# Redesigning a minibinder against an actinomycete glutathione S-transferase domain protein

The starting design is a 66-residue minibinder with two helices, modelled against a glutathione S-transferase domain protein from Actinomycetes. Every structure and binding effect described here comes from computation rather than experiment.

Target: MAAHHCELLAHICGEAEWLAAQASSAHTPPSLEEVGFIHLSAPRQVHVPANLLYAGRDDLVLLLVEPGRIEAPIRWEQGVPPAADGSLFPHLYGPLPCAAVRGARPYRPGPDGAFAPLEL

Starting binder: QFFFAGRPMSPEAAARFMRFAAEYRRLYRAYRRRRDNGGAAERERDERRLKNYIYYFRRFLRRLAQ

Computed backbone of the complex, before any changes:
């Protein structure tokens, strides 16, 4: 694929975190305080942080995020580790309003224990 | 066989751990060099990059310990 166009972005959090966010109308994960932004992904990228950080977890939720409903800046910056193909990751410099979340679904590893790319 | 927190580490995990450590050292040296000589925007960008790296590395280590 020479170029992709994605109207939605993805975010991984725990089930409990998503429930808490809905109660307060905004999701403010620990990265916002610790780093200054929320980690988002393009759908084709989301398995990368999942496999790096969340192997073995079965309580994850994948949030489908509409960036046009977010006022805070989204900057495309180098991820950790940097992608081999030079791809950047979207970082949201502010809270994620629940109104920007267009879908939420369980995100579980496959039979081999690895998370797959999100196909839309 | 490599171990972390009393648990065996696969060769793939060990290689990733070594890359994390090497990249951390490189980023920290760059941050140190620019801390006194760079502009405010560059320092903030370097600090965020280092914090983001630490965020991931700590969580990667936590995963290995479980």

Helix 2 makes most of the contacts. Its Lys51, Asn52 and Tyr55 gather around target Val35, with Asn52 also hydrogen bonding to target His39. Binder Tyr53 touches target Val80, while binder Tyr56 lies against target His39, Leu52, Leu53 and Val80.

Three binder arginines add polar contacts. Arg48 hydrogen bonds to target Tyr93, close to the like charge of target Arg75. Arg59 forms a salt bridge with target Glu34, and Arg63 hydrogen bonds to the backbone of target Leu52. From helix 1, binder Phe20 rests on that same leucine.

Each step makes substitutions in the binder and compares the result with the template, meaning the best design so far.

## Step 1: Tyr55Phe and Tyr56Val

Computationally, the binder carrying Tyr55Phe and Tyr56Val binds far better than the starting design. Phe55 loses the hydroxyl but keeps its ring against target Ser31, Glu34, Val35 and His39, and adds Pro30. The much smaller Val56 retains target Leu53 and Val80 while giving up His39 and Leu52. Binder Phe20 also reaches target Pro81.

Removing bulk at position 56 may let the helices settle more comfortably, though this step cannot separate the two effects. The pair becomes part of the template.

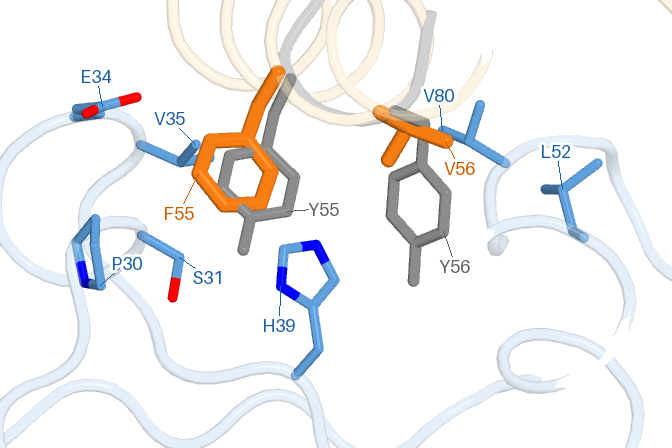
Tyr55Phe and Tyr56Val near target Pro30, Glu34, Val35, His39 and Val80, with old side chains in gray, new ones in orange and target residues in blue. In every panel, a dashed line is a polar contact in that particular model; a bond that most other predictions lack is treated as absent in the text.

## Step 2: Lys51Trp and Tyr53Phe

With Lys51Trp and Tyr53Phe, predicted binding comes out far weaker than for the template. Binder Lys51 had touched target Val35, and Tyr53 target Val80, but the variant cannot be placed reliably, so its contacts are unknown. A rigid tryptophan could be hard to accommodate where a flexible lysine sat, though either substitution might be responsible. Neither is kept.

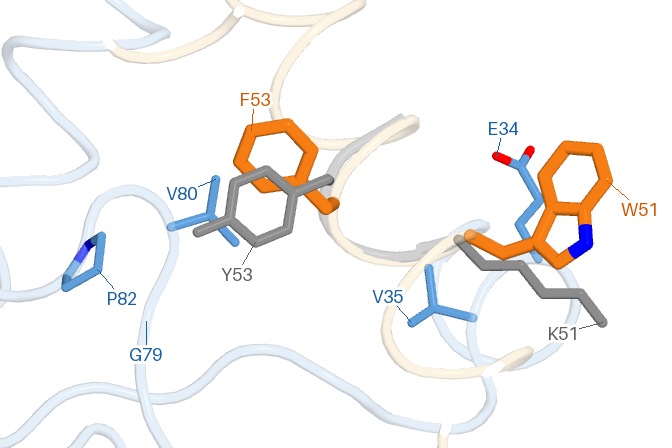
Lys51Trp and Tyr53Phe overlaid on the template's pose, near target Glu34, Val35, Val80 and Pro82.

## Step 3: Phe2Ile, Tyr53Val and Arg59Leu

Predicted binding after Phe2Ile, Tyr53Val and Arg59Leu is greatly improved. Position 2, in a loop, has no lasting contact either way. Binder Val53 touches target Val80 as the tyrosine did. Leu59 trades the salt bridge with target Glu34 for nonpolar contact with target Leu53. Meanwhile, binder Arg19 meets target Pro81 and hydrogen bonds to the Pro82 backbone.

Exposed salt bridges compete with water, so burying leucine against leucine could be a good trade, but the credit belongs to the group. All three carry forward.

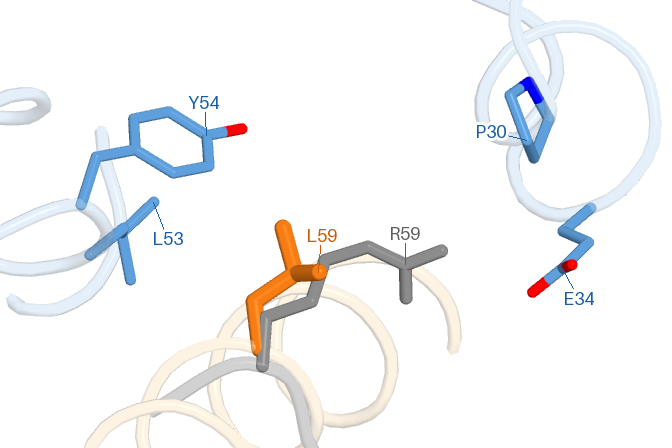
Arg59Leu beside target Pro30, Glu34, Leu53 and Tyr54.

## Step 4: Arg19Lys, Glu23Leu and Arg63Glu

The combination of Arg19Lys, Glu23Leu and Arg63Glu seems to hurt predicted binding badly. In the template, binder Arg19 and Glu23 meet target Pro81 and Pro82, while Arg63 bonds to the target Leu52 backbone and lies on Leu53 and Ala55. No dependable binding geometry emerges for the variant.

Glutamate cannot donate a hydrogen bond to a backbone carbonyl as arginine can, which makes it a suspect but not a proven cause. The template stays.

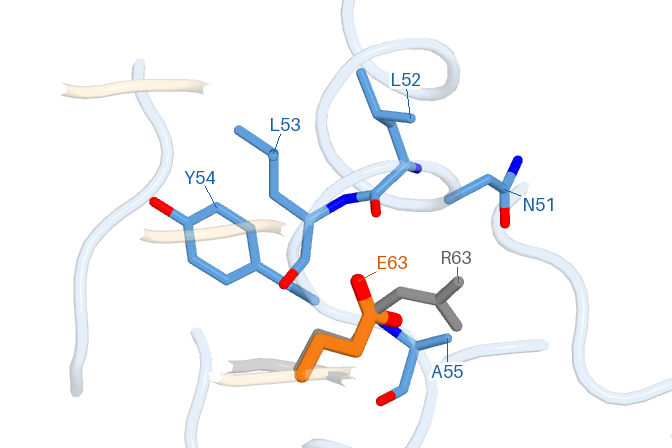
Arg63Glu overlaid on the template's pose, beside target Asn51 through Ala55.

## Step 5: Arg16Gln, Val53Asn and Arg63Lys

For the Arg16Gln, Val53Asn and Arg63Lys variant, predicted affinity holds steady. Binder Gln16 still touches target Leu52, and Asn53 still touches target Val80, which Phe20 now reaches too. Lys63 lets go of target Ala55 but bonds to the backbone of both Asn51 and Leu52.

Lysine apparently covers arginine's role, and position 53 accepts a compact polar residue. Nothing is carried forward.

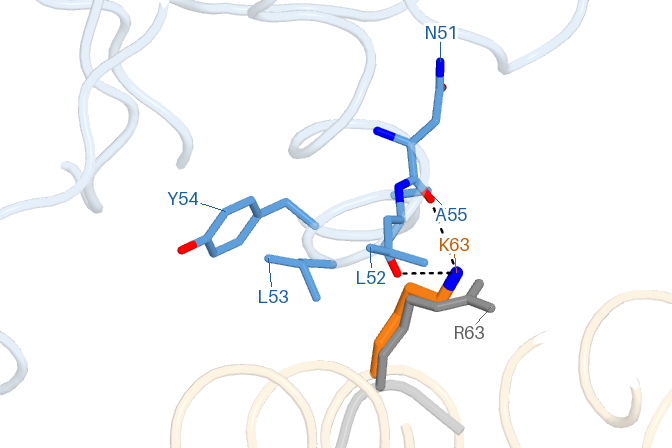
Arg63Lys beside target Asn51, Leu52, Leu53, Tyr54 and Ala55.

## Step 6: Glu23Ala and Asn52Asp

Computationally, the binder carrying Glu23Ala and Asn52Asp compares unfavorably with the template. Ala23 loses the contact with target Pro82. Binder Asp52 keeps target Val35, Phe37 and the His39 hydrogen bond, and both it and Phe20 pick up target Val80.

The cost could come from the lost proline contact or from putting a charge in a largely nonpolar spot. Both substitutions are dropped.

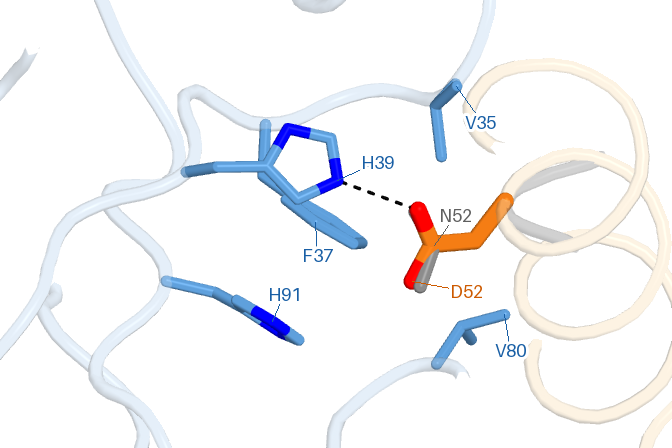
Asn52Asp among target Val35, Phe37, His39, Val80 and His91.

## Step 7: Arg58Lys and Arg63Gln

With Arg58Lys and Arg63Gln, computed binding comes out about equal to the template's. Binder Arg58 has a salt bridge with target Glu34, which Lys58 does not maintain. Gln63 gives up the backbone hydrogen bond and rests on target Leu53 and Tyr54.

Neither polar interaction looks essential, so a missing hydrogen bond alone is unlikely to explain step 4. The template keeps its arginines.

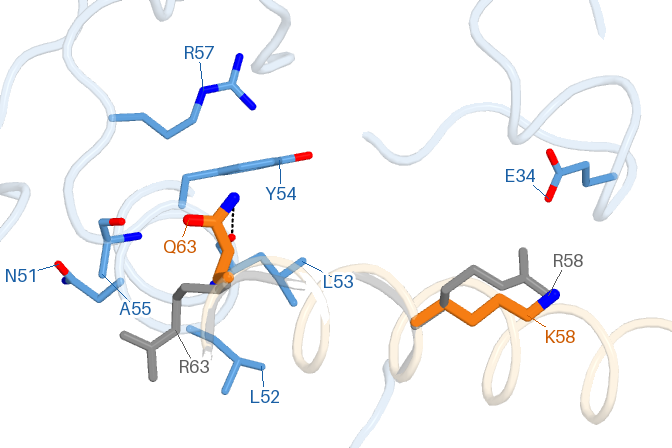
Arg58Lys and Arg63Gln with target Glu34, Asn51 through Ala55, and Arg57.

## Step 8: Ala21Leu and Phe55Tyr

Modelled binding after Ala21Leu and Phe55Tyr is essentially unchanged. Neither residue at position 21 engages the target. Tyr55 keeps the phenylalanine's contacts and adds a hydrogen bond to the target Ser31 backbone. Target Val80 loses binder Val56 and gains Phe20.

Either ring seems to suit position 55, which suggests that Tyr56Val mattered more in step 1. The template is retained.

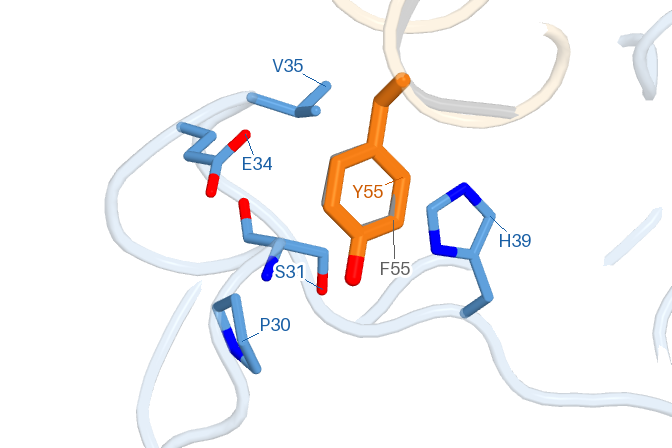
Phe55Tyr against target Pro30, Ser31, Glu34, Val35 and His39.

## Step 9: Arg16Asp and Arg34Ala

The Arg16Asp and Arg34Ala pair seems to help predicted binding. Asp16 touches target Leu52 just as the arginine did, and binder position 34 stays out of contact. Elsewhere, binder Val56 gains target His39, while Lys51 leaves target Val35.

These small shifts do not readily explain the gain. Trimming the binder's considerable positive charge might contribute. This variant is the new template.

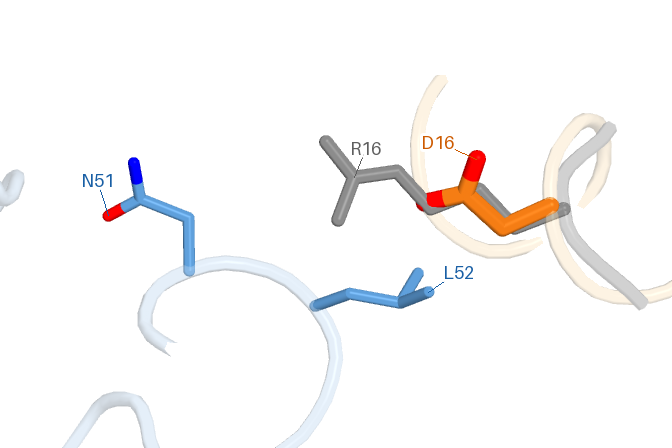
Arg16Asp beside target Asn51 and Leu52.

## Step 10: Arg26Ile and Leu59Val

For the Arg26Ile and Leu59Val variant, computed affinity stays level. Ile26 loses only a glancing contact with target Gln78. Val59 stays on target Leu53 and adds Tyr54, so this patch appears to accept either aliphatic side chain. Neither substitution is adopted.

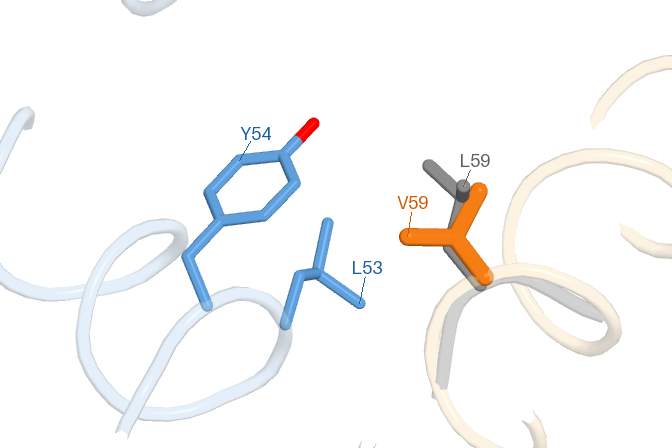
Leu59Val against target Leu53 and Tyr54.

## Step 11: Asp16Glu and Arg26Gln

Computationally, the binder carrying Asp16Glu and Arg26Gln binds comparably to the template. Glu16 preserves the negative charge and the contact with target Leu52, while Gln26 no longer brushes target Gln78. The length of the acidic side chain seems unimportant, and the template stands.

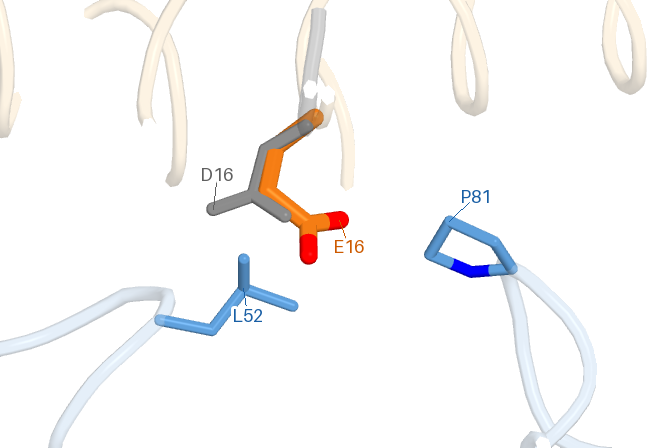
Asp16Glu near target Leu52 and Pro81.

## Step 12: Arg19Ala and Tyr31Arg

With Arg19Ala and Tyr31Arg, predicted binding roughly matches the template's. Even alanine at position 19 touches target Pro81, suggesting that the helix's closeness matters more than the long side chain. Binder position 31 makes no persistent contact in either form. Neither is kept.

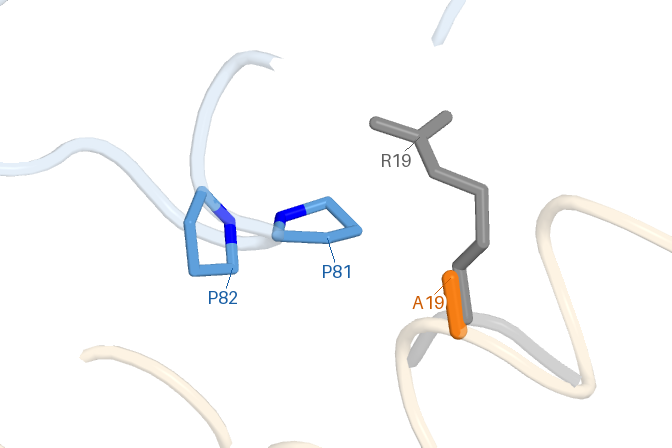
Arg19Ala beside target Pro81 and Pro82.

## Step 13: Phe3Tyr and Ala13Asn

Expected binding after Phe3Tyr and Ala13Asn is about the same. Position 3 lies in a loop and position 13 in helix 1, and neither holds on to the target before or after. The added polar groups find no steady partner there, and the template is unchanged.

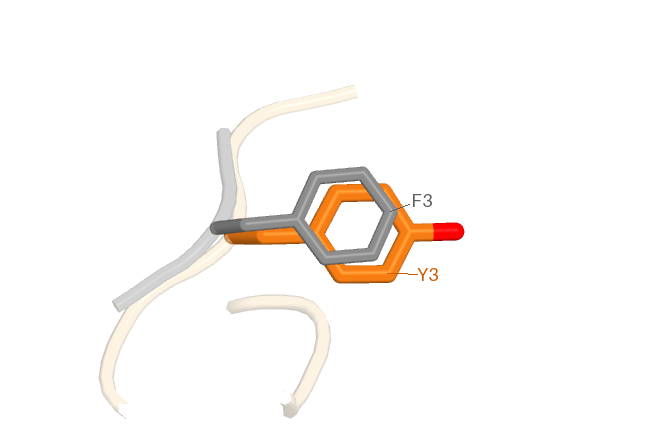
Phe3Tyr, with no target residue near enough to be shown.

## Step 14: Met9Leu, Arg25Ala and Asp36Arg

The Met9Leu, Arg25Ala and Asp36Arg changes seem to do nothing to predicted binding. Loop position 9 and helix 1 positions 25 and 36 all remain outside the interface, so this reshuffling of charge alters no direct contact. None carries forward.

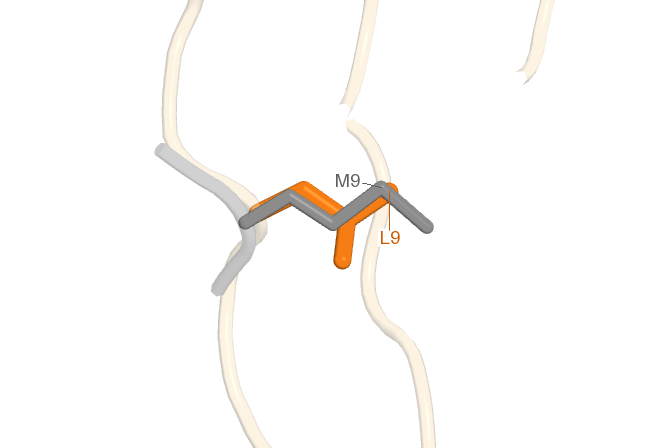
Met9Leu, with no target residue within drawing range.

## Step 15: Glu23Phe, Arg48Asp and Phe60Tyr

For the Glu23Phe, Arg48Asp and Phe60Tyr variant, predicted affinity declines sharply. Phe23 extends its contact from target Pro82 to Gln78 and Val80, and Phe20 also gains Val80. Tyr60 stays on target Leu52. Binder Arg48 had lain along target Val35, Phe37 and Tyr93, hydrogen bonding to the tyrosine, whereas Asp48 only grazes Val35.

Losing that long side chain's packing is the most visible explanation, and removing the like charge near target Arg75 does not rescue the variant. The other two substitutions could also contribute. The template remains.

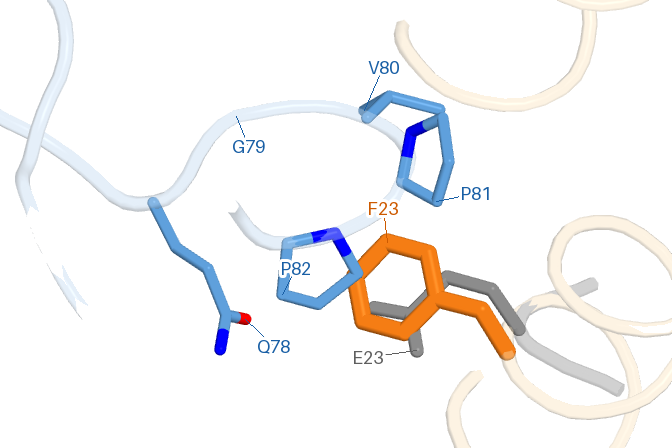
Glu23Phe beside target Gln78 through Pro82.

## Step 16: Gln1Pro, Phe17Tyr and Glu23Thr

Computationally, the binder carrying Gln1Pro, Phe17Tyr and Glu23Thr is on a par with the template. Positions 1 and 17 remain unengaged, and Thr23 touches target Val80 instead of Pro82. Glutamate and its proline contact therefore appear replaceable. These substitutions are not adopted.

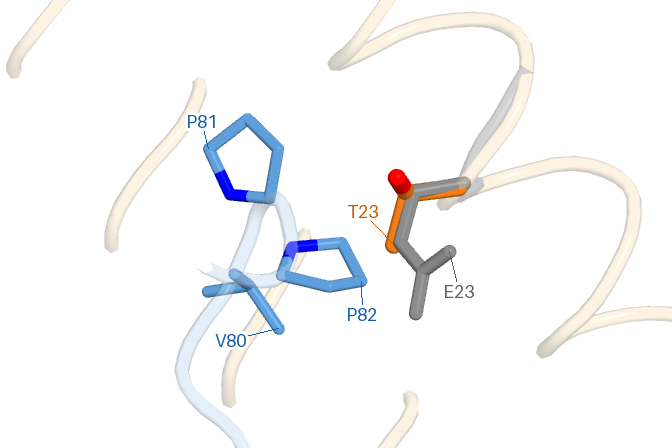
Glu23Thr near target Val80, Pro81 and Pro82.

## The resulting design

The best design is the template from step 9, carrying Phe2Ile, Arg16Asp, Arg34Ala, Tyr53Val, Tyr55Phe, Tyr56Val and Arg59Leu. It is predicted to bind far better than the start, with a confidently modelled interface.

Final binder: QIFFAGRPMSPEAAADFMRFAAEYRRLYRAYRRARDNGGAAERERDERRLKNVIFVFRLFLRRLAQ

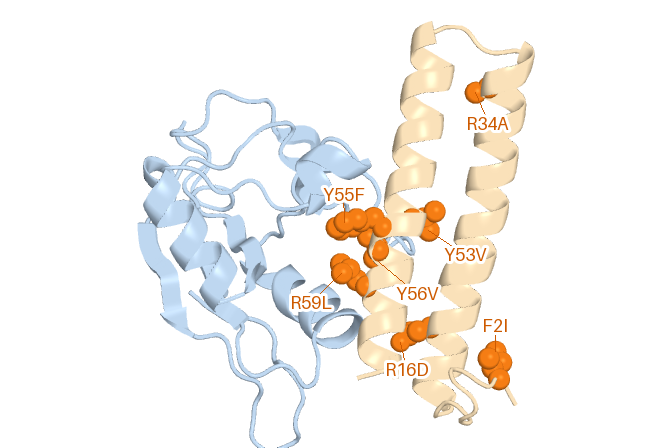
The whole final complex, with the target in pale blue, the binder in pale orange and side chains that differ from the start as orange spheres.

## What this target wants from a binder

The predictions favor a mostly nonpolar face on helix 2. That means an aromatic ring at binder position 55 against target Pro30, Val35 and His39, a compact valine at 56 between target Leu53 and Val80, and leucine or valine at 59 on target Leu53. Position 53 does well with valine or asparagine. Binder Phe20 and Phe60 cover target Leu52 in the best model, though their necessity is not established.

Among polar residues, the predictions favor keeping binder Arg48 along target Phe37 and Tyr93, and binder Asn52 at target His39. Position 63 accepts arginine, lysine or glutamine, position 23 glutamate or threonine, and position 16 either acidic residue. The salt bridge to target Glu34 appears optional.

The substitutions to be wary of are acids at binder positions 48, 52 and 63, tryptophan at 51, phenylalanine at 53, and alanine, leucine or phenylalanine at 23. Each appears only alongside other changes in a variant predicted to bind more weakly, so none is individually shown to be the cause.